# Interface edits in a minibinder against molybdenum cofactor guanylyltransferase

The starting design is a 65-residue, three-helix minibinder that sits against a patch of helices and loops on molybdenum cofactor guanylyltransferase from Pseudomonadota. All structures and binding outcomes here come from computed models of the complex, and none is measured.

Target sequence: MDMSLPQVAVVLAGGQSRRMQGEDKALALIGGERMIDRVVRRLSRQVGQVLLSAPHDYGTGLEAIADLPEGPAGPVGAIRAAALHLAARDVHAFVTAPVDAPFVPDDLVARLAPSAPVAMATGDGGTPGALQPAFALWDTRAVIAALPAEVCAEKWSLRRLGEALGARAVEFPEPGALMNVNTPHELAMAQALAGDMAGDAPGGPGTA

Starting binder sequence: GQTLDDYEDGRATPSFRRFIARVFALVGEHRAVVARIEAGDTEADRRERDRLFRQIMAEIAAYNQ

Co-folded model of the target and the binder:
């Protein structure tokens, strides 16, 4: 039945914010596992296929989708490239998650799916209802229709794209459900919450 | 002991859920301070960021005893 869960997820692993202290965040270890491998593992339990939005596959063996030269810049370009790639294979829907969310909920896809065709997560930002647009369900044809080459030079944000597509908000009220890792402090917190021994993680206090 | 993975998988005990709620309330405060530093770096905000980090790590360490 076409009301079954989406079967494809794309991990958003590219972009300027991917580095932390000169190191690629995707490679940071949490519980002895690279951050990218944690996200891929958690999504692989929910969908039949996981792809990466990234310039290379990080040694995962997964298919990596590069941004297209006409843009848009930033994460909207990643969504557009993924939508074009998947539509060419008759895939109508896909879920995204950012690589810097090592504790991706194991029911992310199931919670987004009822709000098809386009849904975005909210919550876990310190403000109730705060948009977390990298955690989203996308309709491939709707994305493509909204982003013809003629508009790709404009400034696009995931929020603007969601508004253009009438994205439905899906609340994740559980504390920490959509935890992102952006700073060395947050990496240390994530490592500790994953059960790493205090003092096992490299780094210490630093700029947040 | 219980981990955030157990929580995300729906296997958390009530005690662990209360611990997680406490920790992430502090994480939210820490993120707010980080945002203030990014908007206008002050030494007072750097000290508060570091205090919150130490508090969070101490909470986690105490739970894992």
């Amino acid at each position: 039945m076409d009301m079954s869960l989406p079967q494809v997820a794309v991990v958003l692993a590219g972009g300027q914010s991917r580095r932390m202290q000169g190191e690629d965040k995707a490679l940071a270890l949490i519980g002895g596992e690279r951050m990218i491998d944690r996200v891929v593992r958690r999504l692989s339990r929910q969908v039949g296929q996981v792809l990466l939005s990234a310039p290379h596959d990080y040694g995962t063996g997964l298919e990596a989708i590069a941004d297209l030269p006409e843009g848009p810049a930033g994460p909207v370009g990643a969504i557009r490239a993924a939508a074009l790639h998947l539509a060419a294979r008759d895939v109508h829907a896909f879920v995204t998650a950012p690589v810097d969310a090592p504790f991706v909920p194991d029911d992310l896809v199931a919670r987004l799916a009822p709000s098809a065709p386009v849904a975005m997560a909210t919550g876990d930002g310190g403000t109730p209802g705060a948009l977390q647009p990298a955690f989203a369900l996308w309709d491939t044809r709707a994305v493509i229709a909204a982003l013809p080459a003629e508009v790709c030079a404009e400034k696009w944000s995931l929020r603007r794209l969601g508004e253009a597509l009438g994205a439905r908000a899906v609340e994740f009220p559980e504390p920490g459900a959509l935890m992102n890792v952006n700073t060395p402090h947050e990496l240390a917190m994530a490592q500790a919450l994953a059960g790493d021994m205090a003092g096992d993680a490299p780094g210490g206090p630093g700029t947040a | 002991g219980q981990t955030l993975d157990d929580y995300e998988d729906g296997r958390a005990t009530p005690s662990f859920r209360r611990f997680i709620a406490r920790v992430f309330a502090l994480v939210g405060e820490h993120r707010a301070v980080v945002a203030r530093i990014e908007a206008g770096d002050t030494e007072a905000d750097r000290r508060e960021r570091d205090r919150l980090f130490r508090q969070i790590m101490a909470e986690i360490a105490a739970y894992n005893q």

On binder helix 1, Leu4 lies against target Phe103 and Leu193, while Asp5 and Asp9 form salt bridges with target Arg42, and Asp5 also with Arg38. Helix 2 sets Phe24 among target Pro175, Gly176, Met179 and Leu193, and its His30 and Arg31 pair with target His185 and Glu186, respectively. Helix 3 lays Phe53, Ile56, Met57 and Ile60 along the target helix between His185 and Leu193. Each mutant is built from, and compared with, the best design so far, called the parent.

(1) T13D versus the parent is predicted to bind more strongly. Position 13 lies in a binder loop, and neither threonine nor aspartate makes a lasting contact with the target, so the contacts do not explain the gain. T13D is carried forward.

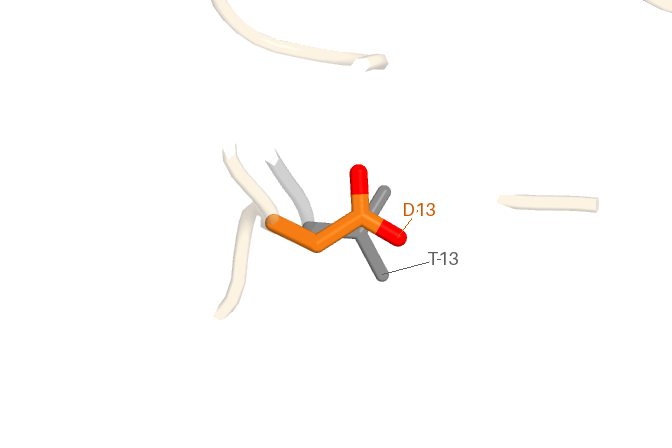
The T13D site, with the old side chain in gray and the new in orange; target residues, blue in other close-ups, are too distant to be drawn. Only one of the repeated predictions is pictured each time, with dashes for its possible hydrogen bonds; the text goes by what most predictions agree on, which may be fewer bonds.

(2) Mutant L4Y+I20N is classed by the prediction as affinity-lowering. Binder Tyr4 retains the leucine's contacts with target Phe103 and Leu193, including the backbone hydrogen bond to Leu193. On helix 2, Ile20 only grazes target Pro175 and Leu193, whereas Asn20 hydrogen-bonds to the Pro175 backbone. The binder shifts, bringing its Glu8 near the like charge of target Asp106. That repulsion may contribute, but neither edit can be singled out, and both are dropped.

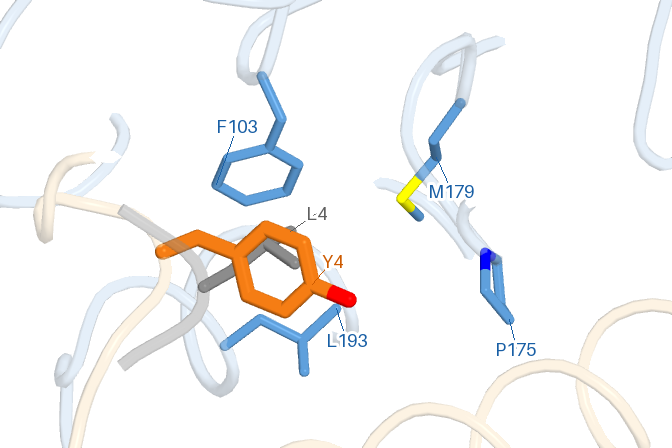
L4Y with target Phe103, Pro175, Met179 and Leu193.

(3) E8D has essentially no effect on predicted binding. In the parent, Glu8 of helix 1 rests against target Phe103. The shorter aspartate has no stable partner, and the binder's placement changes. The even result suggests that glutamate contributes little here, and the parent is retained.

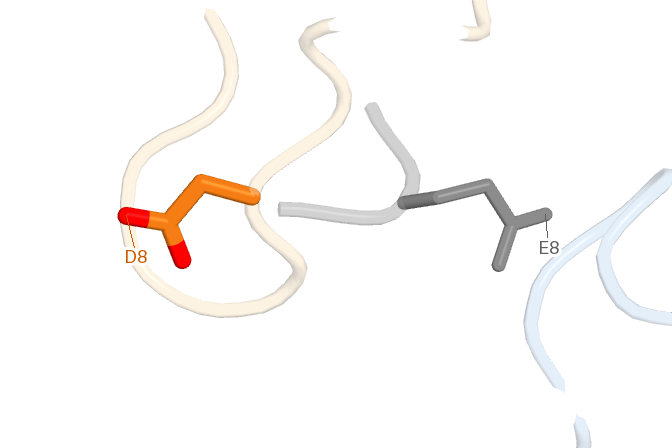
E8D, with the old binder superimposed on the new pose and no target residue near enough to be drawn.

(4) The I60W mutant loses a great deal of predicted affinity. Ile60 of helix 3 fits against target Ala192 and Leu193, but with tryptophan the binder can no longer be placed reliably. The indole is plausibly too large for this junction between helices, although so uncertain a model cannot establish a specific clash. The edit is discarded.

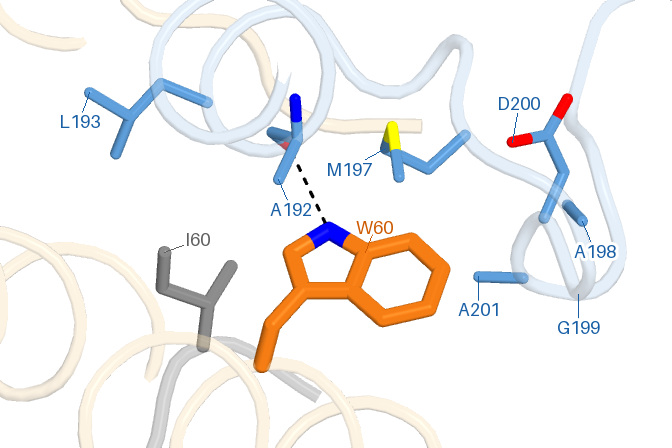
I60W with target Ala192, Leu193 and the stretch from Met197 to Ala201.

(5) Compared with the parent, the binder carrying F53Y shows about the same computed affinity. Either ring on helix 3 covers target His185, Ala188 and Met189. The added hydroxyl appears to be tolerated without bringing a benefit, and Phe53 stays.

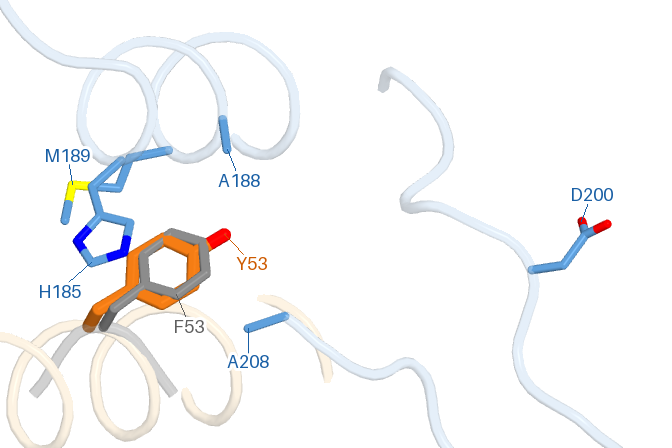
F53Y with target His185, Ala188, Met189, Asp200 and Ala208.

(6) Against the parent, E8M is stronger in modelled binding. Where binder Glu8 meets target Phe103, Met8 reaches Pro105 and Ala177. A flexible, uncharged side chain probably suits these nonpolar loop residues better than a carboxylate, which is costly to withdraw from water. E8M joins T13D in the parent.

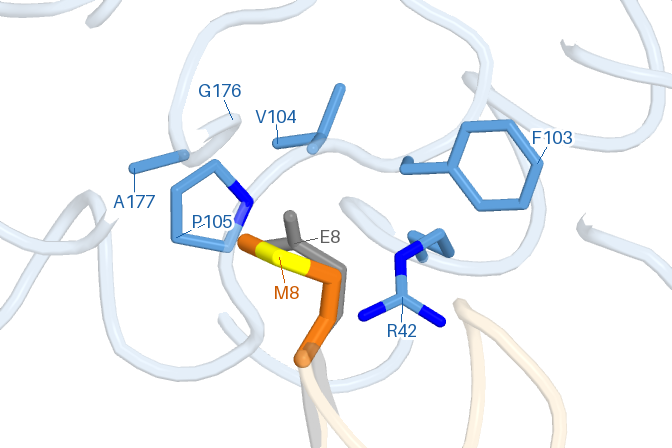
E8M with target Arg42, Phe103, Val104, Pro105, Gly176 and Ala177.

(7) Mutant R49W is predicted to be affinity-lowering. On helix 3, Trp49 preserves the arginine's contact with target His185 and adds a hydrogen bond to it. On helix 1, however, Asp5 loses its salt bridge to target Arg42 and its contact with Phe103, while binder Met8 leaves target Ala177 and gains a backbone hydrogen bond to Arg42. The distant losses may outweigh the new bonds, and the edit is not kept.

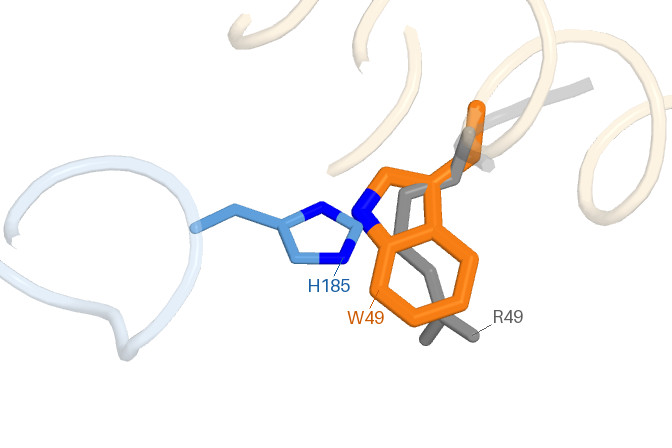
R49W beside target His185.

(8) L4M+G28A improves predicted binding. Binder Met4 keeps the leucine's interactions with target Phe103 and Leu193 and extends to Gly176. On helix 2, Gly28 only brushes target Gly126, whereas Ala28 settles against Pro128; alanine also generally favors a helix more than glycine does. Binder Phe19 loses contact with target Leu193. Either edit or both could account for the gain, and both enter the parent.

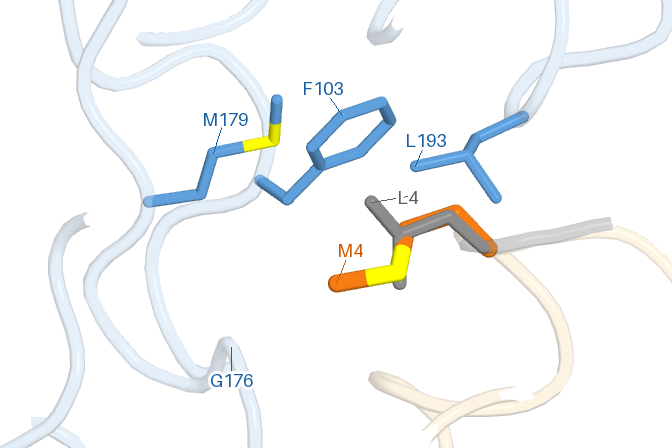
L4M with target Phe103, Gly176, Met179 and Leu193.

(9) The M8L+D9N mutant is computed to lose affinity. Binder Leu8 still meets target Phe103 and Ala177 but misses Pro105. Binder Asn9 removes the like-charge pairing with target Asp106, yet gives up the salt bridge to Arg42. Nearby, binder Thr3 leaves target Ala194, and binder Met4 loses its backbone hydrogen bond to Leu193. Shorter reach and lost charge are both plausible causes, and neither edit is adopted.

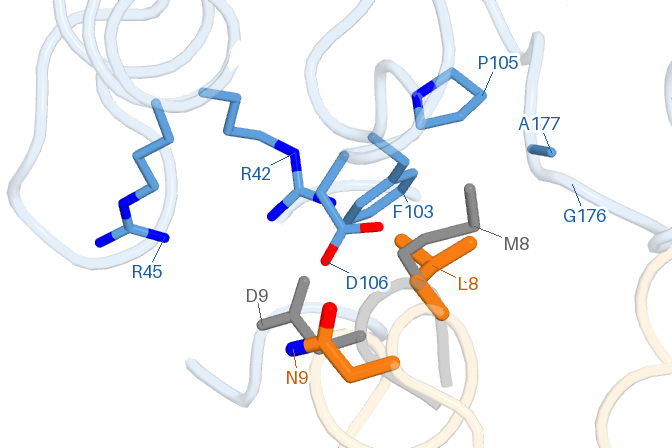
M8L+D9N with target Arg42, Arg45, Phe103, Pro105, Asp106 and Ala177.

(10) Relative to the parent, the binder carrying H30N+R31L shows a loss of predicted affinity. His30 of helix 2 hydrogen-bonds to target His185 and lies against Met189, while Asn30 holds no consistent contact. Binder Arg31 forms a salt bridge with target Glu186 and hydrogen bonds with Asn180 and the Gly125 backbone, none of which leucine can supply. Removing this polar network probably explains the loss, though each edit's share is unresolved. The parent stands.

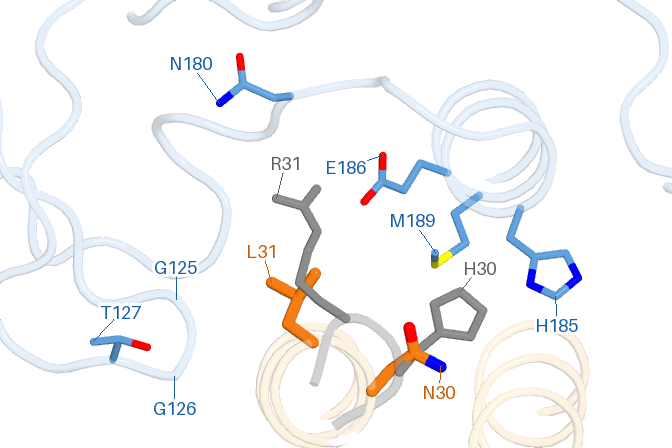
H30N+R31L with target Gly125, Gly126, Asn180, His185, Glu186 and Met189.

(11) F53I is expected to bind more weakly than the parent. Binder Ile53 keeps target His185 but does not span to Ala188 and Met189 as the ring does. On helix 2, His30 and Arg31 lose their hydrogen bonds to target His185 and the Asn180 backbone, respectively. New contacts from binder Phe19, Ile20 and Val27 apparently do not compensate. The ring may help seat the neighboring helix, and Phe53 is retained.

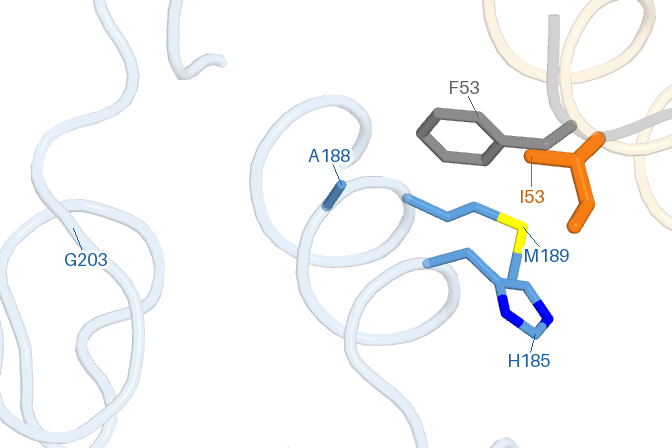
F53I with target His185, Ala188, Met189 and Gly203.

(12) Mutant D9T+I56K is modelled as strongly affinity-lowering. Binder Thr9 lacks the aspartate's salt bridge to target Arg42. On helix 3, Lys56 still contacts target Met189, but brings a charge to a nonpolar spot formerly filled by isoleucine. Binder Phe24 and Val27 now meet Met189, while binder His30 loses both it and His185. The lost salt bridge and a poorly accommodated lysine could each contribute, and both edits are rejected.

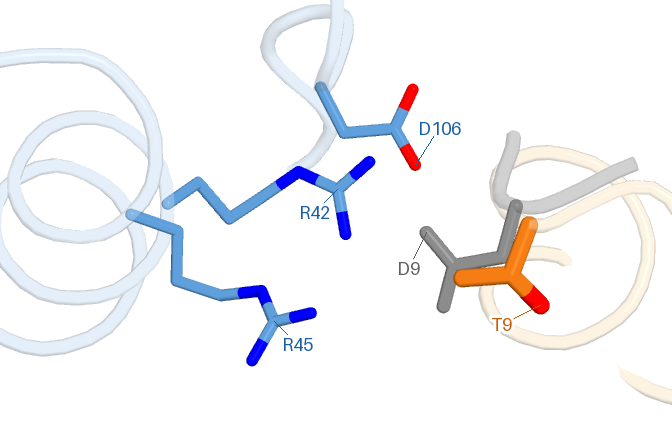
D9T with target Arg42, Arg45 and Asp106.

(13) V27F leaves predicted binding about unchanged. Val27 of helix 2 only skims target Gly126 and Met189, whereas Phe27 engages both, along with Met179 and Glu186. Meanwhile, binder Met4 loses target Gly176, and binder Tyr7 no longer rests on Pro175. The ring seems to trade contacts in one place for contacts in another, so the parent keeps Val27.

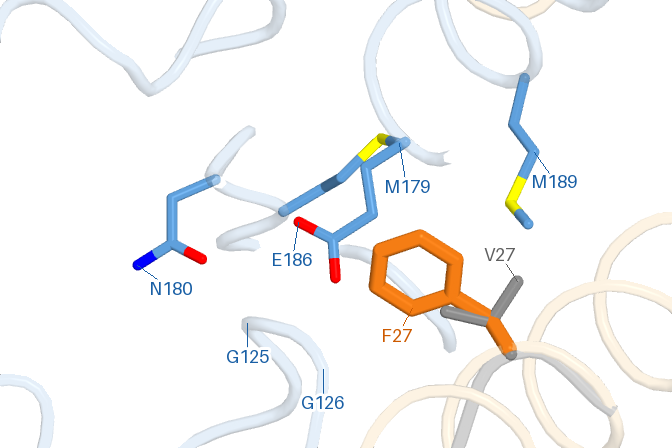
V27F with target Gly125, Gly126, Met179, Asn180, Glu186 and Met189.

(14) The Y7L+F53I mutant loses affinity in the prediction. Tyr7 of helix 1 lies on target Pro175 and hydrogen-bonds to its backbone, while Leu7 has no hydroxyl and scarcely reaches that loop. Binder Ile53 again gives up target Ala188 and Met189, and the salt bridge from binder Asp5 to Arg42 is also lost. Because F53I is unfavorable alone, the cost of Y7L cannot be isolated. Neither edit is kept.

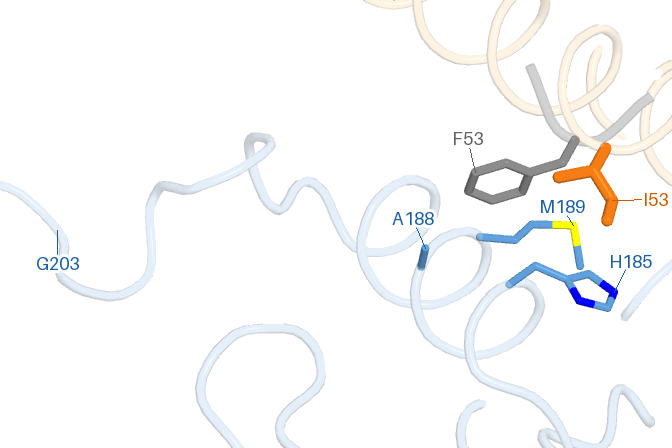
The F53I site of Y7L+F53I, with target His185, Ala188, Met189 and Gly203.

(15) In comparison to the parent, the binder carrying M8W shows lower computed affinity. Binder Trp8 retains the methionine's contacts with target Phe103, Pro105 and Ala177, adds Glu174, and hydrogen-bonds to the Phe103 backbone. Binder Asp9 also gains a salt bridge with target Arg45. However, binder Tyr7 loses its hold on target Pro175, and binder Met4 leaves Gly176. The bulky indole may gain its contacts at its neighbors' expense, and Met8 stays.

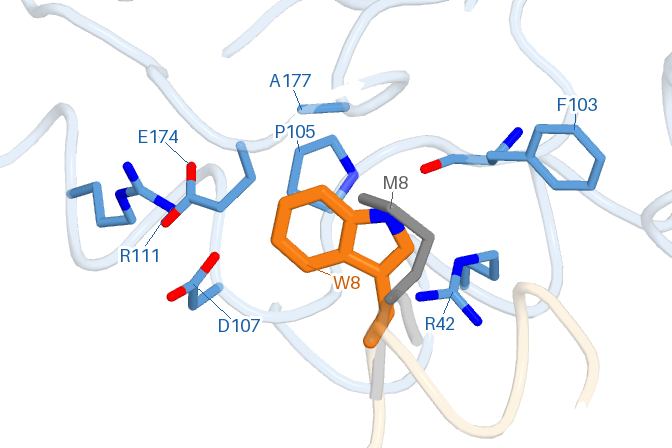
M8W with target Arg42, Phe103, Pro105, Glu174 and Ala177.

(16) F24M versus the parent is roughly equivalent in predicted binding. Met24 of helix 2 keeps the phenylalanine's contacts with target Pro175, Gly176 and Met179. It loses target Leu193, which binder Val23 now touches, possibly making up the difference. An aromatic ring appears dispensable here, but the edit offers no gain and is not carried forward.

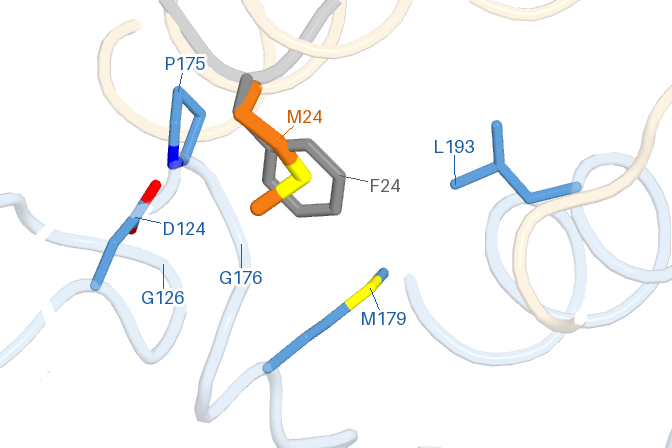
F24M with target Asp124, Gly126, Pro175, Gly176, Met179 and Leu193.

(17) Mutant F53N is computed to be affinity-lowering. Binder Asn53 hydrogen-bonds to target His185 but gives up the ring's contacts with Ala188 and Met189, and binder His30 detaches from His185 and Met189. As with isoleucine, binder Phe19, Ile20 and Val27 gain contacts without rescuing the result. A small polar side chain appears to be a poor substitute for broad ring coverage, and the parent is unchanged.

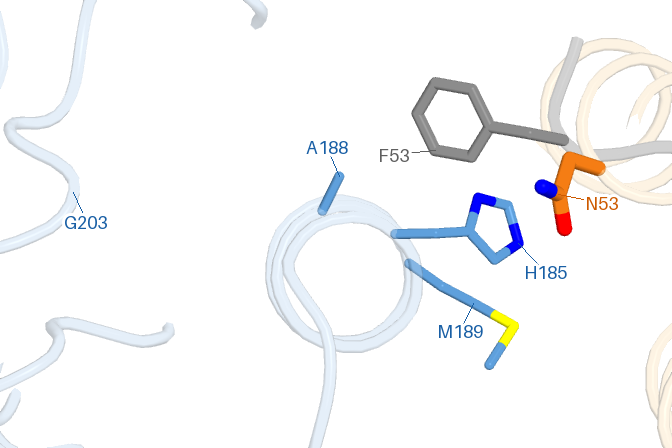
F53N with target His185, Ala188, Met189 and Gly203.

The best design overall is mutant 8, which carries L4M+E8M+T13D+G28A. It is predicted to bind far better than the starting design, and its interface is modelled with confidence.

Final binder sequence: GQTMDDYMDGRADPSFRRFIARVFALVAEHRAVVARIEAGDTEADRRERDRLFRQIMAEIAAYNQ

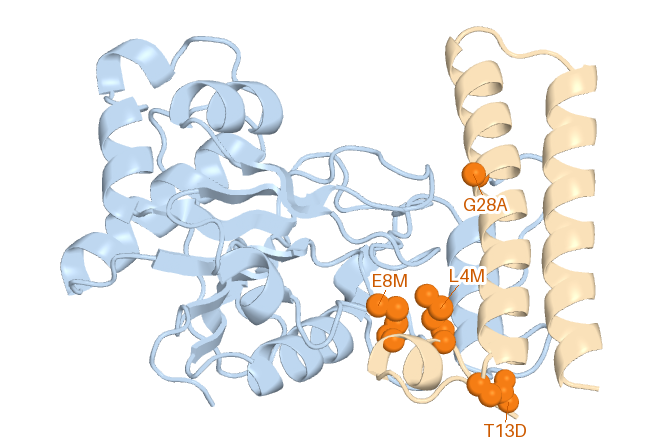
The whole final complex, with the target in pale blue, the binder in pale orange and the side chains of L4M+E8M+T13D+G28A as orange spheres.

For this target, the predictions favor well-fitted nonpolar side chains flanked by polar anchors. On binder helix 1, methionine is the best residue tried at position 8, facing target Phe103, Pro105 and Ala177. Met4 is favored together with Ala28 on helix 2, and Asp13 helps without any steady contact. The preferred design also keeps Asp5 and Asp9 opposite the target's arginines and Tyr7 at target Pro175, although none of these was edited alone.

On binder helix 2, position 24 accepts phenylalanine or methionine, and position 27 valine or phenylalanine, while His30 and Arg31 together supply the polar links to target His185, Glu186 and Asn180. On helix 3, the models favor phenylalanine or tyrosine at position 53 and retain nonpolar Ile56, Met57 and Ile60 along the target helix from Ala188 to Leu193.

The predictions disfavor tryptophan at binder positions 8, 49 and especially 60, isoleucine or asparagine at 53, and the paired edits that remove polar anchors, most sharply the pair that also puts lysine at 56. A side chain that adds contacts locally is not necessarily favored when the rest of the binder loses its own.